The target is UPF0434 protein BFN03_08815, from Mycobacteriales.

Target sequence: MLIPNGWRGPYVALDATLLGILACPQDKGPLLLVGEELLYNPRLRRAYPIENGIPVLLIDEARDVDAEEHESLLARGQGNLGQPDGADSGPEA

Starting minibinder: SKTIKEIAEIQKKFLEEQLKKYLEEEPESERTKIVEKQAKKALKELDEAIKKGNPEDIGDAMFRAGTTFIATLGAAKGISPEEFIKQYEEYINQ

All structures and binding outcomes here are predictions from modelled interfaces, not measurements.

With T68M in place, the binder was predicted to match the starting design, which remained the template. Thr68, on the binder's third helix, had no steady contact. Methionine reached the target's Leu57 and the pose shifted, but the extra nonpolar contact brought no net benefit.

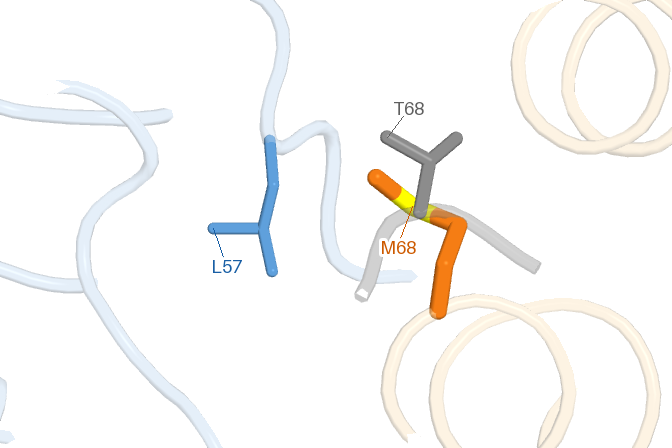
T68M beside the target's Leu57, with the old side chain in gray, the new one in orange and target residues in blue. Each close-up shows one of several predicted models, with close polar atoms joined by dashes; a bond that most other predictions lack is treated as absent in the text.

Predicted binding under I10D was preserved, and the template was unchanged. Neither isoleucine nor aspartate at this first-helix position made steady contact with the target, which probably explains why such a sharp change in chemistry mattered so little.

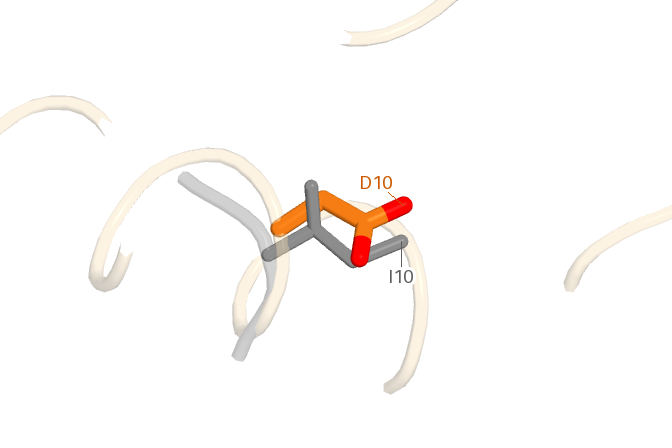
I10D, with no target residue close enough to draw.

With Q38L and F63Y, the modelled binder engaged the target about as well as the template, so neither was kept. Gln38, on the second helix, had hydrogen-bonded to the target backbone at Pro55 and Leu57. Leucine could not, but in a shifted pose it still lay against the target's Val56 and Leu58. On the third helix, Phe63 had grazed the target's Ala23 and Lys28, while tyrosine found no steady partner. Those hydrogen bonds seemed dispensable, unless other changes offset their loss.

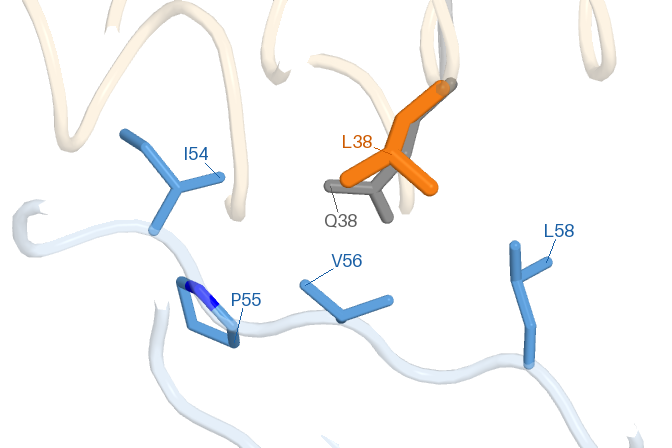
Q38L near target Ile54, Pro55, Val56 and Leu58, with the old binder laid onto the new pose.

The next step, T67I, was predicted to outperform the template by a wide margin, and took its place. Thr67, on the third helix, had no steady contact, whereas isoleucine brushed the target's Ile21, Leu22, Ala23 and Leu57. The pose shifted: the binder's Arg31 gained a hydrogen bond to the backbone of target Asn52 and contact with Ile54, and its Ala71 met target Pro55. Trading a hydroxyl for hydrocarbon beside this greasy patch may have let the whole binder sit better.

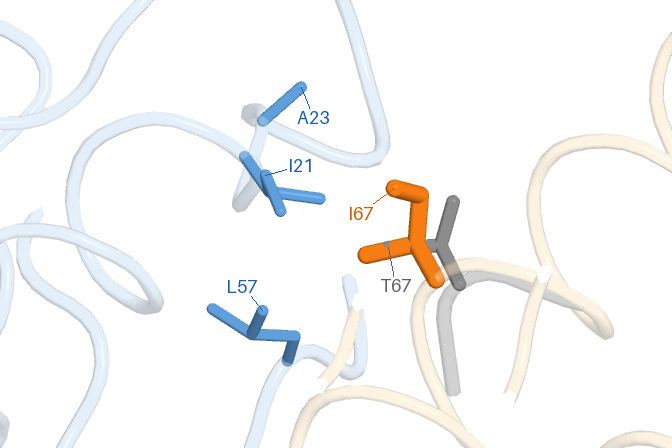
T67I with the target's Ile21, Ala23 and Leu57.

Computed binding improved under Q38N and A75S, and both were carried forward. The shorter Asn38 gave up glutamine's backbone hydrogen bonds but stayed against the target's Val56 and Leu58. Ser75 touched target Ile54, as alanine had. Elsewhere, the binder's Lys41 gained a salt bridge with target Glu61, and its Thr68 a hydrogen bond to the backbone of target Leu57. These may explain the gain, though neither replacement could be credited alone.

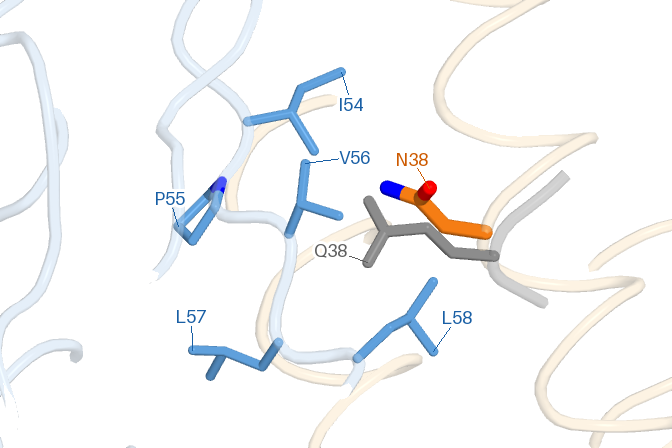
Q38N along the target stretch from Ile54 to Leu58.

With R31E and A71T, the target was predicted to be engaged far worse, and the template stood. No reliable binding arrangement emerged. In the template, Arg31 bonded to the target's Asn52 backbone and leaned on Ile54, while Ala71 nestled against target Leu22, Pro55 and Leu57. Either a negative charge near target Glu51 or a larger, polar residue in that nonpolar site could have been responsible.

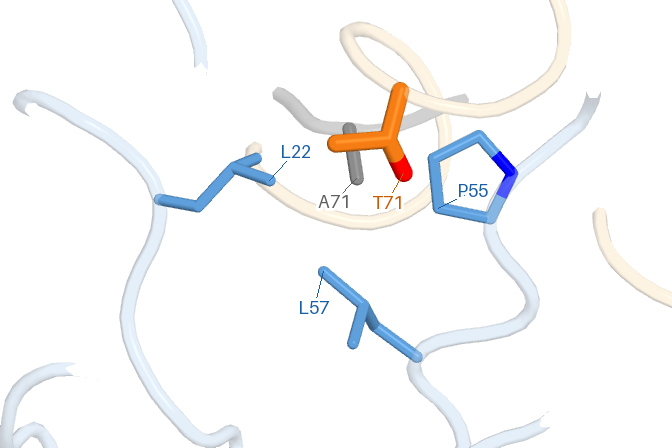
A71T with the target's Leu22, Pro55 and Leu57.

With A71I alone, the binder was predicted to underperform the template badly, and it was dropped. Again the model settled on no dependable pose. Isoleucine suits nonpolar neighbours chemically, so the likely trouble was its branched bulk where a methyl group had fitted.

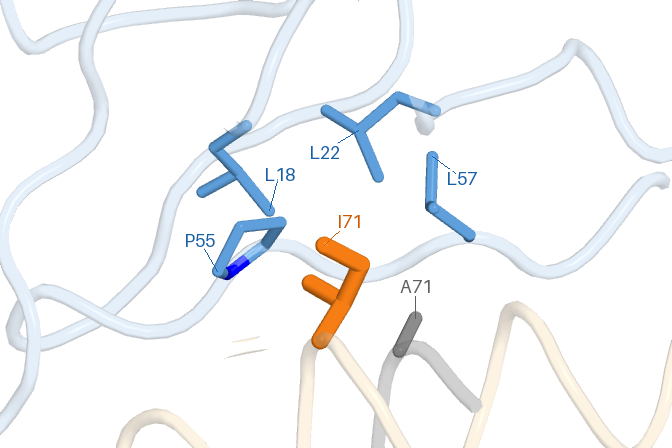
A71I among the target's Leu18, Leu22, Pro55 and Leu57.

Predicted binding under A71W was severely impaired, so Ala71 stayed. Tryptophan kept alanine's partners and also reached the target's Ile21, but the pose moved. The binder's Phe63 gained contact with target Pro25 and its Thr72 bonded to the Pro55 backbone, while its Ser75 left target Ile54. The large ring probably pushed the helix out of its preferred seat, a cost the added contacts did not repay.

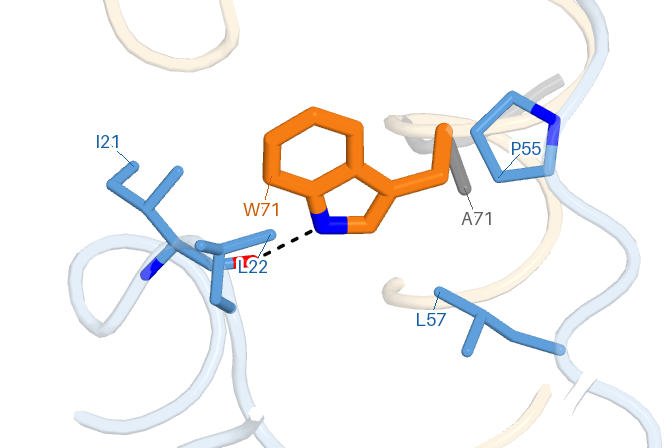
A71W near target Ile21, Leu22, Pro55 and Leu57, with the old binder laid onto the new pose.

With K41P, the target was engaged worse in the model, and the template was retained. Lys41, on the second helix, had rested on the target's Leu58 and formed salt bridges with its Asp60 and Glu61. Proline only skimmed Leu58. Losing the charge pairing was a plausible cause, as was proline's tendency to disrupt helices.

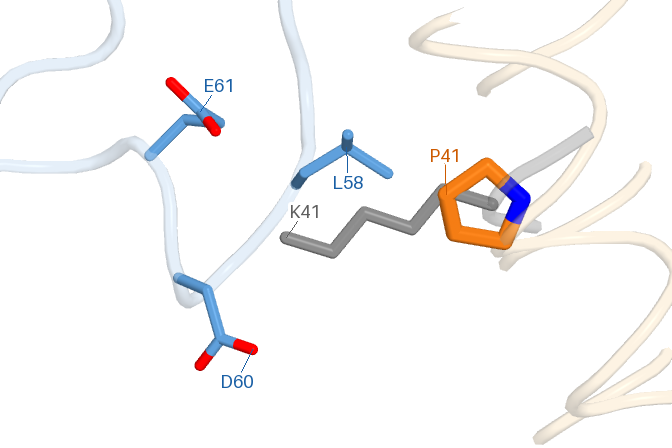
K41P facing the target's Leu58, Asp60 and Glu61.

With F63L, the binder was predicted to fall far short of the template and was set aside. Both side chains lay against the target's Lys28, although the binder's Arg31 lost some contact with target Asn52. An aromatic face may suit lysine better, but the contacts did not explain so large a drop.

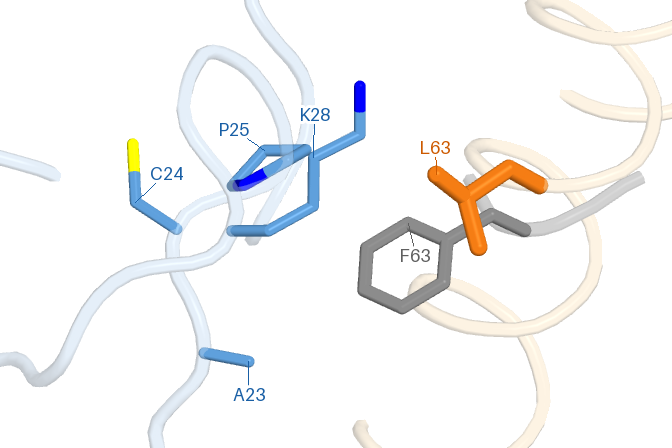
F63L near the target's Ala23, Cys24, Pro25 and Lys28.

Modelled binding under F63T and E82Q was impaired, and neither was kept. Thr63 still touched the target's Lys28, while Gln82, on the fourth helix, lost glutamate's faint contact with target Thr17. The pose shifted, bringing the binder's Thr68 onto target Leu58 and taking its Ala71 off target Leu22. This fitted a preference for a ring at position 63, without isolating it.

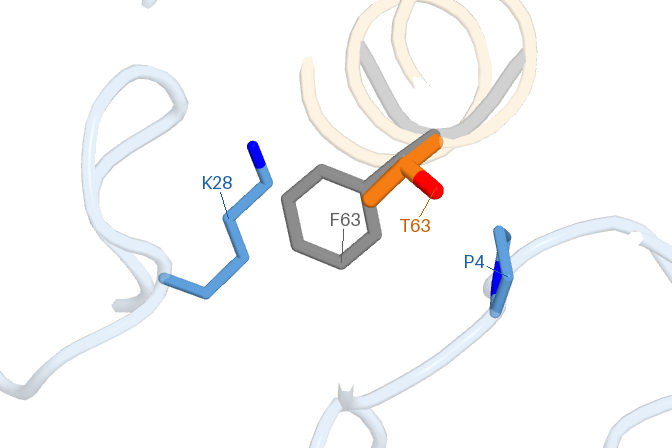
F63T near target Pro4 and Lys28, with the old binder laid onto the new pose.

With P81Q and I85L, the target was predicted to be engaged far worse, leaving the template as it was. On the fourth helix, Pro81 had sat against the target's Leu18 and Ile21, and Ile85 had lightly touched Ile21. Neither new residue held a steady contact in the altered pose, though the binder's Ile34 picked up target Asn52. Uncovering that nonpolar helical patch was the likely cost.

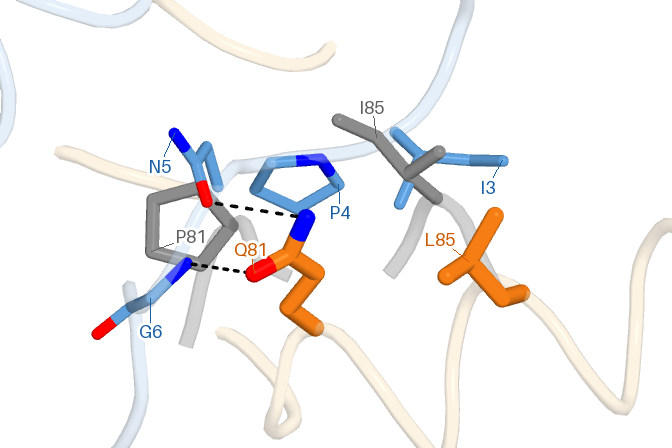
P81Q and I85L near target Ile3, Pro4, Asn5 and Gly6, with the old binder laid onto the new pose.

The binder carrying I34L and A71Y was predicted to underperform the template heavily and was discarded. It had no convincing docked structure. Ile34, on the second helix, had contacted the target's Glu51 and Ile54. Given the earlier results at position 71, tyrosine's bulk was the stronger suspect, but leucine could not be cleared.

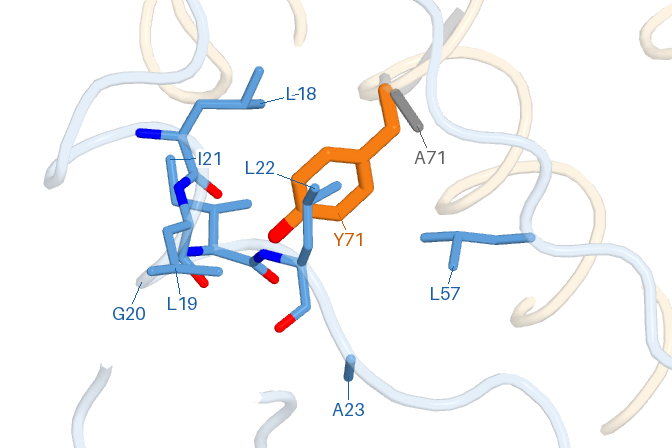
A71Y near target Leu18 through Ala23 and Leu57, with the variant laid onto the earlier design's pose.

Predicted binding under T68M and T72A was greatly improved, and this design became the template. Met68 exchanged threonine's backbone hydrogen bond for contact across the target's Val56, Leu57 and Leu58, while Ala72 touched target Ile54 more lightly than threonine had. The binder's Val35 gained contact with target Ile54 and its Ile67 with Leu22, although its Arg31 eased away from Asn52 while keeping the hydrogen bond. T68M had made no real difference in the first step, so any benefit from it apparently depended on the smaller residue at 72, the replacements kept in between, or both.

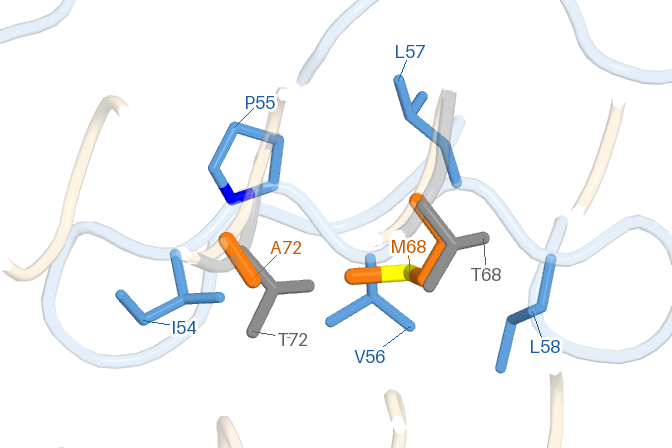
T68M and T72A along the target stretch from Ile54 to Leu58.

With R31M and I34F, the target was engaged far worse in the prediction, and both were rejected. No trustworthy pose was found. Methionine lacks the side-chain donors with which arginine had bonded to the target's Asn52 backbone, and phenylalanine may have crowded Ile34's site against target Glu51, Asn52 and Ile54. Their effects could not be separated.

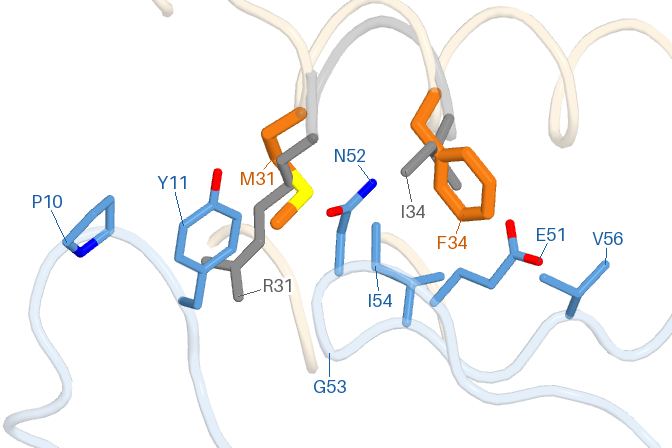
R31M and I34F near target Pro10, Tyr11, Glu51 through Ile54, and Val56.

With R31Q and S75A, the binder was predicted to match the template, which was kept. Gln31 preserved the hydrogen bond to the target's Asn52 backbone and the contact with Ile54, and also reached Tyr11. Ala75 met target Ile54 just as serine had. This suggested that neither the charge at 31 nor the hydroxyl at 75 was essential.

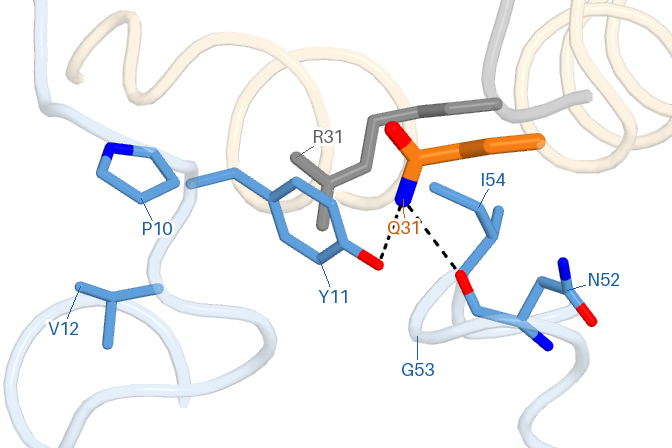
R31Q near the target's Pro10, Tyr11, Val12, Asn52, Gly53 and Ile54.

The best design overall carried Q38N, T67I, T68M, T72A and A75S. It was predicted to bind far better than the start, with a confidently modelled interface.

Final minibinder: SKTIKEIAEIQKKFLEEQLKKYLEEEPESERTKIVEKNAKKALKELDEAIKKGNPEDIGDAMFRAGIMFIAALGSAKGISPEEFIKQYEEYINQ

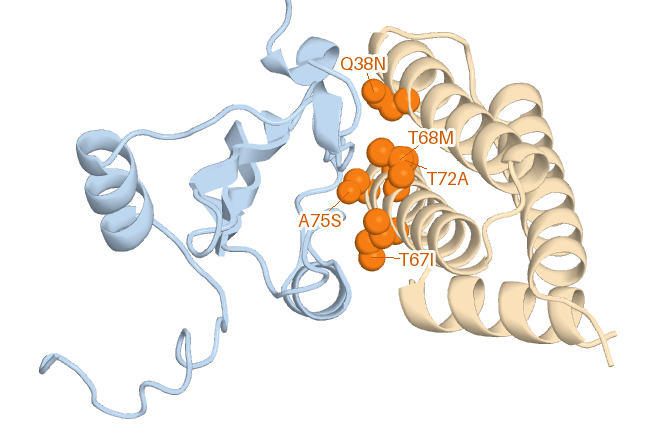
The final complex, with the target in pale blue, the binder in pale orange and side chains that differ from the start as orange spheres.

For this target, the predictions favor a close nonpolar fit over Leu22 and the loop from Ile54 to Leu58. On the binder, that means isoleucine at 67, methionine at 68 together with alanine at 72, a small residue at 75 and, especially, alanine at 71. The binder's Ile34, Val35 and Asn38 cover the same loop, and its Pro81 covers the target's Leu18 and Ile21.

Around that core, the models favor a hydrogen-bond donor at binder position 31 for the target's Asn52 backbone, lysine at 41 facing the target's acidic residues, and phenylalanine at 63 against target Lys28. The binder's Asp60 also paired with target Lys28, and its Arg64 bonded to the backbone of target Pro25, though neither was varied. The predictions argue against enlarging position 71, putting proline at 41 or removing the ring at 63, and, less certainly, against disturbing Ile34 or Pro81.